# Reshaping a nanobody against a Tat pathway signal sequence protein

The starting design is a nanobody that rests all three CDR loops, and part of its framework, against a Tat pathway signal sequence protein from sordariomyceta.

Target sequence: MTYSPAQHLLEYEERVFQLGFYPDNTLYQGQPSPELDERWLELYRMGISRVPKETAKNFANKTVLFPHDEEKNYVIELDVFHQLHCLNMIRQALHPDYYTPHMPGADGEDELLGFHHIDHCVDTIRQSLMCSVDVSVLTWEWNEKRQQNLEKGAIVHTCRNFDKVRDWAREHAIDQWFDLWHHEVNDPLDESTWVDGYNGQ

Starting nanobody: QVQLQESGGGLVQAGGSLRLSCAASGSTLSPENMGWYRQAPGKEREFVAAISWSGNTNYADSVKGRFTISRDNAKNTVYLQMNSLKPEDTAVYYCAVPVDPLYLKPYWGQGTQVTVSS

Modelled complex:
């Protein structure tokens, strides 16, 4: 199992998914609005964490020191937050008349909502779904009013407890500017302490 | 599209003060973090000050005690109060505003010139 500083927080619980069609819409659905945007941001805004050397030495892959951090903490991101960010970008891309922030890249395409980033986001979610392999059993039910068998999507799932992981992320969040252009060169960890998991398999 | 309007630069004598402001507009999202960088001729762009989504501030060592960063969330505006200015503070000052909390590359302003004469 790949080491994570949050692995001991994983608890499993049963949840019935909401169907997501009227009248069972969730607070994460709807036309674009500042309120909807805030609900999505609350899922992942804390997603970049800092951890001490004694934690970081156990990772399969080396990461960087948090710039200008006198405590010499290391920067990580638990992948569920990256995946939620990706899903939020896909959601925004469905509404190009509303979401028109433009950060043109080298090719003139928007860095957040342009095709290349959205294409990456879609593939990241595909990989996550194939990695987790949700085997929850969807069933069918005869609907007397429609006179047809309808798939019952609001069924029970065995889920990890997201709130516990998000609480961990809040406690470890980088609550300071991440200076992307500063490289800390006096790294207490060297390459000999890292497992070569990416290149080794 | 996101637009950054910087103001407050100019020529000032050593020991003087300036206040920079940067207003972000054209986005439906409030900037989570806002910051200032500067670039003197022939030097690399360097960090000056930033303020986080929760109001925590960071300063480069060269400006601590002289510069104060603050923000007005209702106006999506960040301010840099620069006191006790020195000739080495002469630079183009750039506003930096990321628009998503996990896409950390910022949107840059066009810059405002600060010149401190001795």
């Amino acid at each position: 199992m790949t080491y994570s500083p949050a692995q001991h927080l994983l608890e499993y619980e049963e949840r019935v998914f909401q169907l997501g069609f009227y009248p069972d819409n969730t607070l994460y659905q709807g036309q674009p609005s500042p309120e909807l945007d805030e609900r999505w941001l609350e899922l992942y805004r804390m997603g970049i964490s800092r951890v001490p050397k004694e934690t970081a030495k156990n990772f399969a892959n080396k990461t960087v020191l948090f710039p200008h951090d006198e405590e010499k903490n290391y920067v990580i991101e638990l992948d569920v937050f990256h995946q939620l960010h990706c899903l939020n970008m896909i959601r925004q891309a469905l509404h190009p008349d509303y979401y028109t922030p433009h950060m043109p890249g080298a090719d003139g395409e928007d860095e957040l909502l342009g095709f290349h980033h959205i294409d990456h986001c879609v593939d990241t979610i595909r990989q996550s779904l194939m990695c987790s392999v949700d085997v929850s059993v969807l069933t069918w039910e005869w609907n007397e009013k429609r006179q047809q068998n309808l798939e019952k999507g609001a069924i029970v799932h065995t889920c990890r407890n997201f709130d516990k992981v998000r609480d961990w992320a809040r406690e470890h969040a980088i609550d300071q500017w991440f200076d992307l252009w500063h490289h800390e060169v006096n790294d207490p960890l060297d390459e000999s302490t890292w497992v070569d998991g990416y290149n080794g398999q | 599209q996101v637009q950054l309007q910087e103001s407050g630069g100019g020529l000032v004598q050593a020991g003087g003060s300036l206040r920079l402001s940067c207003a972000a507009s054209g986005s439906t999202l409030s900037p989570e973090n806002m910051g200032w960088y500067r670039q003197a001729p022939g030097k690399e762009r360097e960090f000056v000050a930033a303020i986080s989504w929760s109001g925590n501030t960071n300063y480069a060592d060269s400006v601590k005690g002289r510069f104060t960063i603050s923000r007005d969330n209702a106006k999506n505006t960040v301010y840099l109060q620069m006191n006790s200015l020195k000739p080495e503070d002469t630079a183009v000052y750039y506003c930096a505003v990321p628009v998503d909390p996990l896409y950390l590359k910022p949107y840059w302003g066009q810059g405002t010139q600060v010149t401190v004469s001795s």

Numbering runs sequentially along each chain, without an antibody scheme, and residues belong to the nanobody unless marked as the target's. CDR3 residues D100, P101 and L102 settle around target Y44. CDR2 hydrogen-bonds to target D175, while framework residues Y37 and F47 lean on target W177. All structures and binding effects here are computed, and would take experiments to confirm.

## 1. N33L+Y107W

N33 touches target W177, and Y107 touches target M103. True or false: N33L+Y107W weakens predicted binding?

True, and by a lot. The replacements keep those neighbours and add target Q176 and H102 respectively, but S52 and S54 lose their hydrogen bonds to target D175. That disturbance to CDR2 may outweigh the added contact.

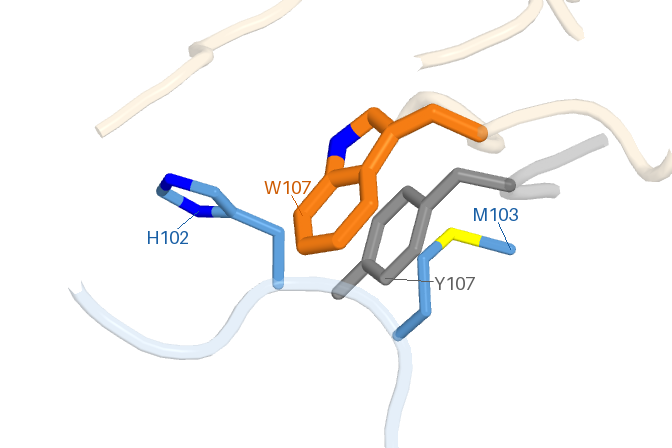
Y107W beside target H102 and M103, with the old side chain gray, the new one orange and target residues blue. The close-ups each come from a single predicted structure, whose polar contacts are dashed; the discussion ignores those that don't recur across predictions.

## 2. L29P+D100H

L29 rests on target D37, and D100 hydrogen-bonds to target Y44 and H85. What happens to predicted binding with L29P+D100H?

It decreases. P29 finds no stable partner. H100 keeps the bond to target Y44 and meets target M89 and L112, but gives up target H85. E32 also loses its salt bridge to target R45, so missing polar links are a plausible cause.

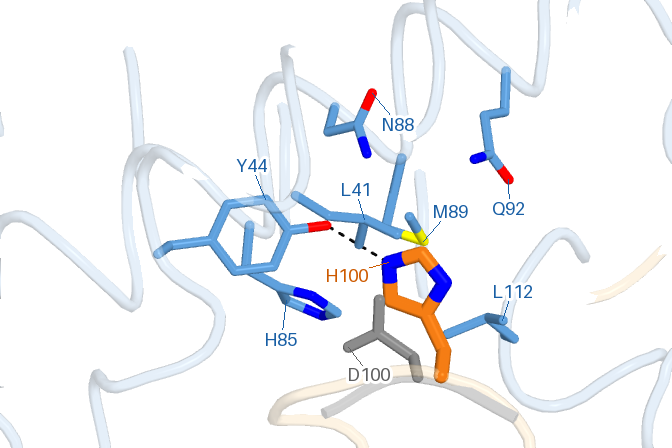
D100H among target Y44, H85, M89 and L112.

## 3. W53R+Y103F

W53 only grazes target D175. Y103 lies against target M103, E111 and L112, hydrogen-bonding to the glutamate. Is W53R+Y103F expected to enhance or reduce affinity?

It is expected to enhance it, and this variant becomes the current lead. R53 forms a salt bridge with target E38, despite the nearby positive charge of target R45. F103 sheds the hydrogen bond but adds contact with target H117. Either the charge pairing or the ring's fit could be responsible.

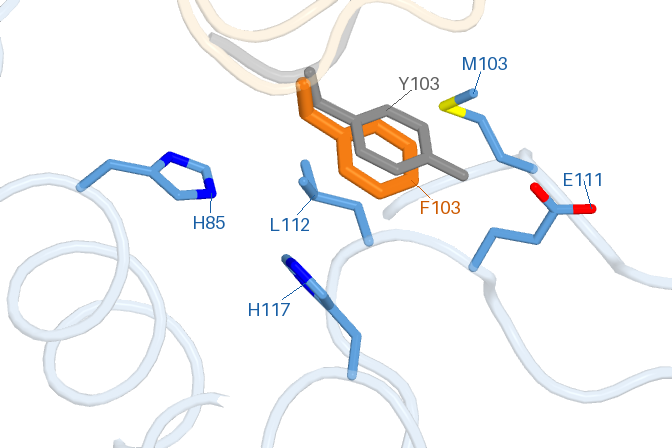
Y103F with target M103, E111, L112 and H117.

## 4. R53L+N58F

R53 pairs with target E38, and N58 touches target Q176. Does R53L+N58F undermine the current lead?

Yes, predicted binding falls. L53 makes no lasting contact, and although F58 lies against target D175 and Q176, hydrogen bonds from S52, S54 and N56 to that aspartate are lost. Greasy side chains seem a poor trade for this polar network.

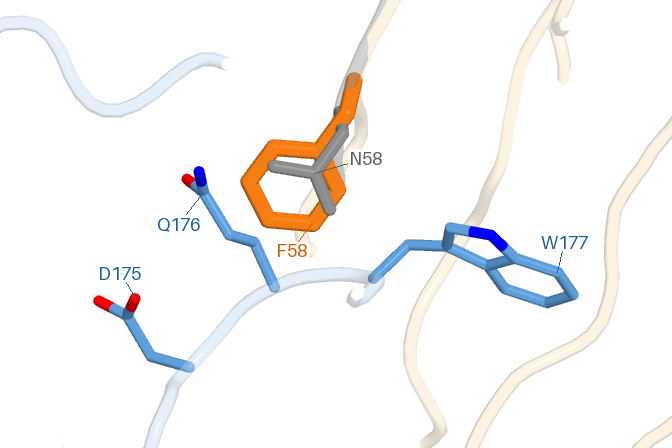
N58F near target D175, Q176 and W177.

## 5. L29M+N58K

L29 now just brushes target P34 and D37, while N58 sits against target Q176. True or false: L29M+N58K makes a weaker binder?

False; predicted binding barely shifts, and the current lead stays. M29 remains loosely engaged, and K58 hydrogen-bonds to the backbone of target P67 and W177. Position 58 appears to tolerate another polar residue, though the new bonds bring no clear gain.

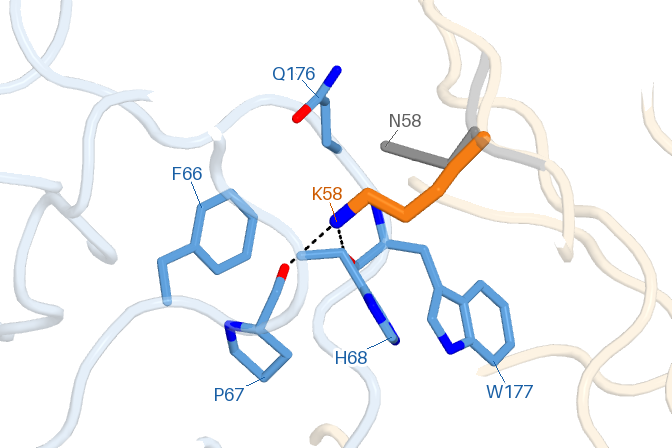
N58K with target P67, Q176 and W177.

## 6. L102F+L104I

L102 nestles among target Y44, G47, I48, F81 and H85, and L104 contacts target I48, F178 and L180. If L102F+L104I goes in, what happens to binding?

It is predicted to decrease. F102 additionally reaches target E77 and H82, but I104 loses target I48, and D100 fits less closely against target Y44 and H85. The larger ring or the shifted branch may unsettle the loop.

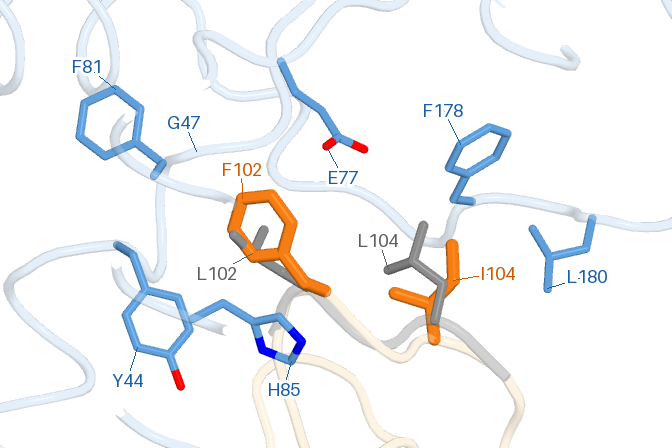
L102F+L104I among target Y44, F81, H85, F178 and L180.

## 7. F103L+L104P

F103 meets target M103, E111, L112 and H117, while L104 spans target I48, F178 and L180. Should F103L+L104P raise or lower affinity?

The prediction is lower affinity. L103 no longer reaches target M103 or H117, and P104 loses target I48. The smaller side chains probably cover this surface less well, and proline also restricts the backbone.

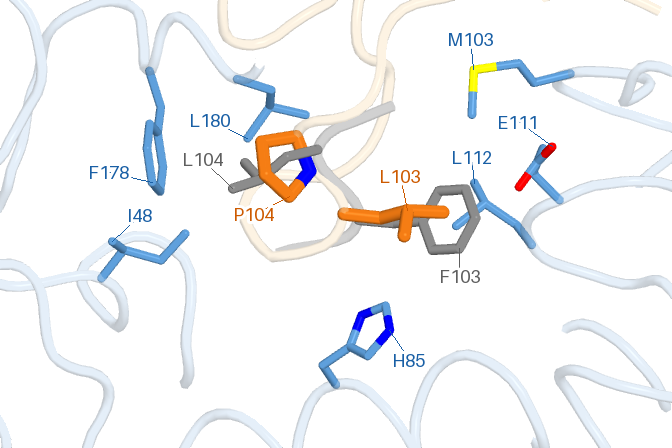
F103L+L104P near target I48, M103, L112, F178 and L180.

## 8. P101W+L102M

P101 fits against target L41, Y44 and R45, and L102 occupies the pocket that includes target F81. Does P101W+L102M undercut what the current lead does well?

Yes, modelled binding drops sharply. For all its size, W101 only skims target Y44. M102 trades target F81 for target E77, and D100 loosens against target Y44 and H85. Proline's compact, rigid shape may be what seats this turn.

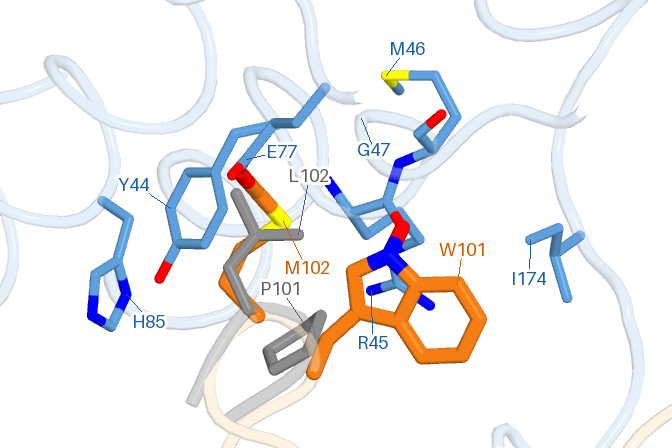
P101W+L102M with target Y44, R45, E77 and H85.

## 9. R53Y+P101Q

R53 bridges to target E38, and P101 rests on target L41, Y44 and R45. True or false: R53Y+P101Q weakens binding?

True, predicted binding is far weaker. Y53 has no consistent partner, and Q101 retains only target R45. This again suggests a role for the proline, although the salt bridge disappears at the same time.

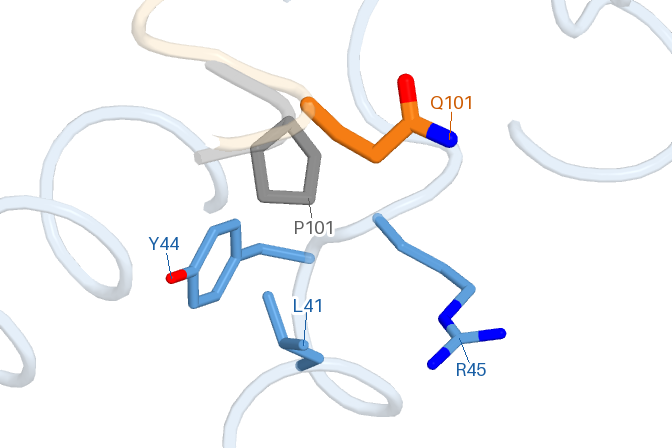
P101Q beside target L41, Y44 and R45.

## 10. L29Y+K105G

L29 lightly touches target P34 and D37, and K105 forms a salt bridge with target E111. How does binding respond to L29Y+K105G?

Computed binding decreases. Y29 settles on nothing, and G105 merely brushes target M103 and L180. Losing the charge pair, or loosening the loop with glycine, could explain the decline.

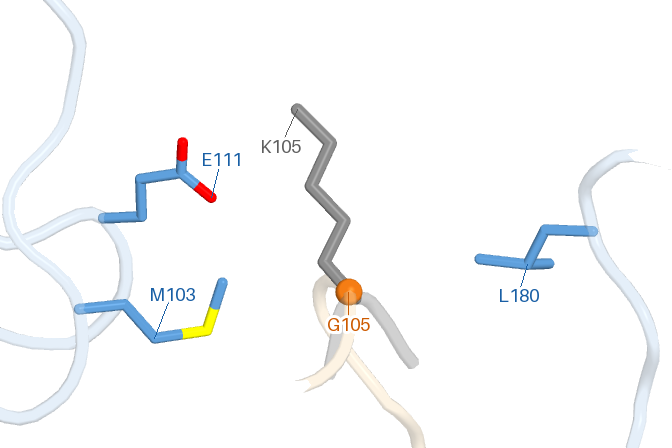
K105G near target M103, E111 and L180.

## 11. N33Y+V99L

N33 contacts target W177, while V99 scarcely reaches target M103 and L112. Is N33Y+V99L expected to be affinity-enhancing or affinity-reducing?

It is expected to be enhancing, and both changes join the current lead. Y33 lies along target Q176 and W177, and L99 presses against target H102 and M103. Both may fill space that the shorter side chains leave open.

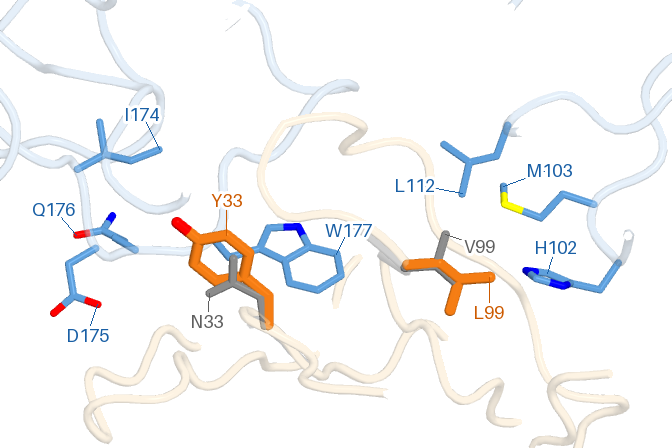
N33Y+V99L with target H102, M103, Q176 and W177.

## 12. D100S+P106N

D100 hydrogen-bonds to target Y44 and H85, and P106 leans on target W181. Does D100S+P106N erode the current lead's predicted binding?

Yes, severely. S100 keeps only a faint contact with target H85, and N106 meets target W177 instead of W181. Serine is probably too short to replace aspartate's bonds, and removing the proline may add to the damage.

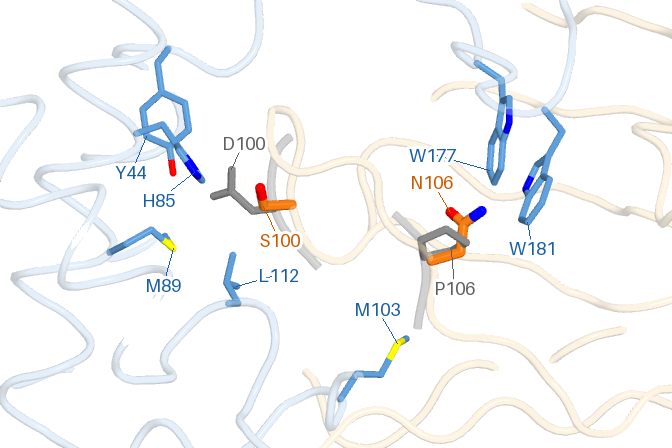
D100S+P106N near target Y44, H85, W177 and W181.

## 13. T28P+P98R

T28 touches target P34 and hydrogen-bonds to target Y98, while the nanobody's P98 rests on target W177. True or false: T28P+P98R makes a weaker binder?

False, it is predicted to bind more strongly and becomes the current lead. P28 sits against target Y98, Y99 and P101, and R98 stays on target W177. S27 and L29 both engage target H102. A better-seated CDR1 may explain the gain, which comes despite R53 losing its salt bridge.

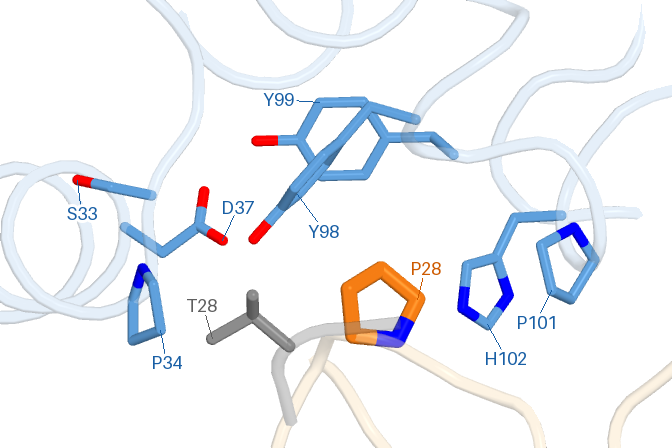
T28P among target P34, Y98, Y99, P101 and H102.

## 14. D100V+K105T

D100 still bonds to target Y44 and H85, whereas K105 now only grazes target D110. What happens to binding with D100V+K105T?

Predicted binding decreases. V100 contacts target L112 instead, T105 remains marginal, and L102 loses target Y44, G47 and I48. Valine's side chain cannot hydrogen-bond, so the loop may have lost its anchor.

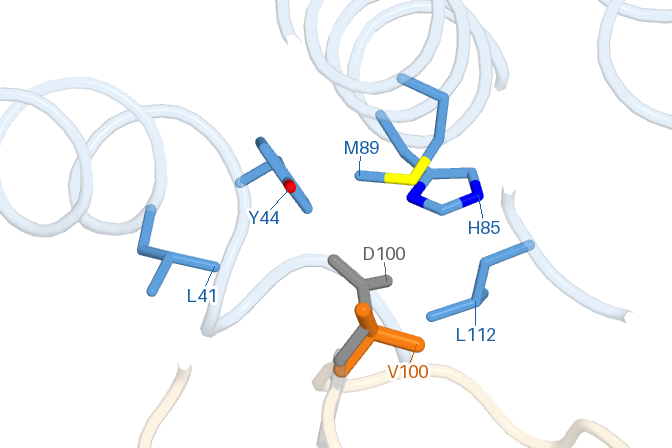
D100V with target Y44, H85 and L112.

## 15. Y33D+F103Y

Y33 covers target Q176 and W177, and F103 contacts target E111, L112 and H117. Does Y33D+F103Y undermine the current lead?

No, predicted binding keeps pace, though the changes are not carried forward. D33 retains target W177, and Y103 hydrogen-bonds to the backbone of target D110 while keeping target L112 and H117. R53 regains its salt bridge, so gains and losses may cancel.

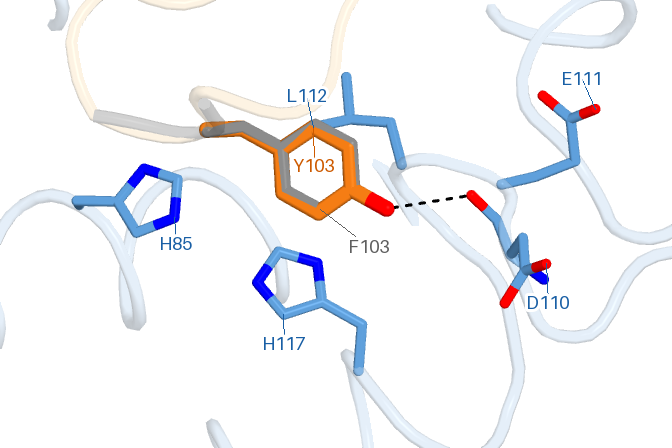
F103Y near target D110, E111, L112 and H117.

## What this target wants

The best design is variant 13, which carries T28P+N33Y+W53R+P98R+V99L+Y103F. It is predicted to bind far better than the start, with a confidently modelled interface.

Final nanobody: QVQLQESGGGLVQAGGSLRLSCAASGSPLSPEYMGWYRQAPGKEREFVAAISRSGNTNYADSVKGRFTISRDNAKNTVYLQMNSLKPEDTAVYYCAVRLDPLFLKPYWGQGTQVTVSS

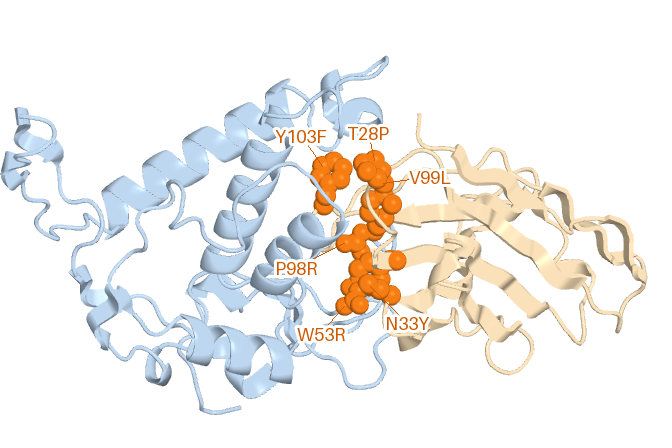
The final complex, with the target pale blue, the nanobody pale orange and side chains that differ from the start as orange spheres.

Every variant pairs two changes, so lessons about single positions are inferences. Above all, the predictions favor an intact CDR3 core: aspartate at 100 to bond with target Y44 and H85, compact proline at 101, leucines at 102 and 104, and an aromatic ring at 103.

Around that core, they favor small polar residues at 52, 54 and 56 for target D175, and a polar side chain at 58. Y37, F47, P106 and W108 supply rings for the patch formed by target W177 and W181. Predicted gains come with R53 plus F103, Y33 plus L99, and P28 plus R98, although Y33D+F103Y is tolerated.

The predictions argue against extra bulk at 101 and 102, replacing D100, and hydrophobic changes that cost CDR2 its hydrogen bonds. On this target, a larger side chain can touch more and still fare worse when its neighbours lose their hold.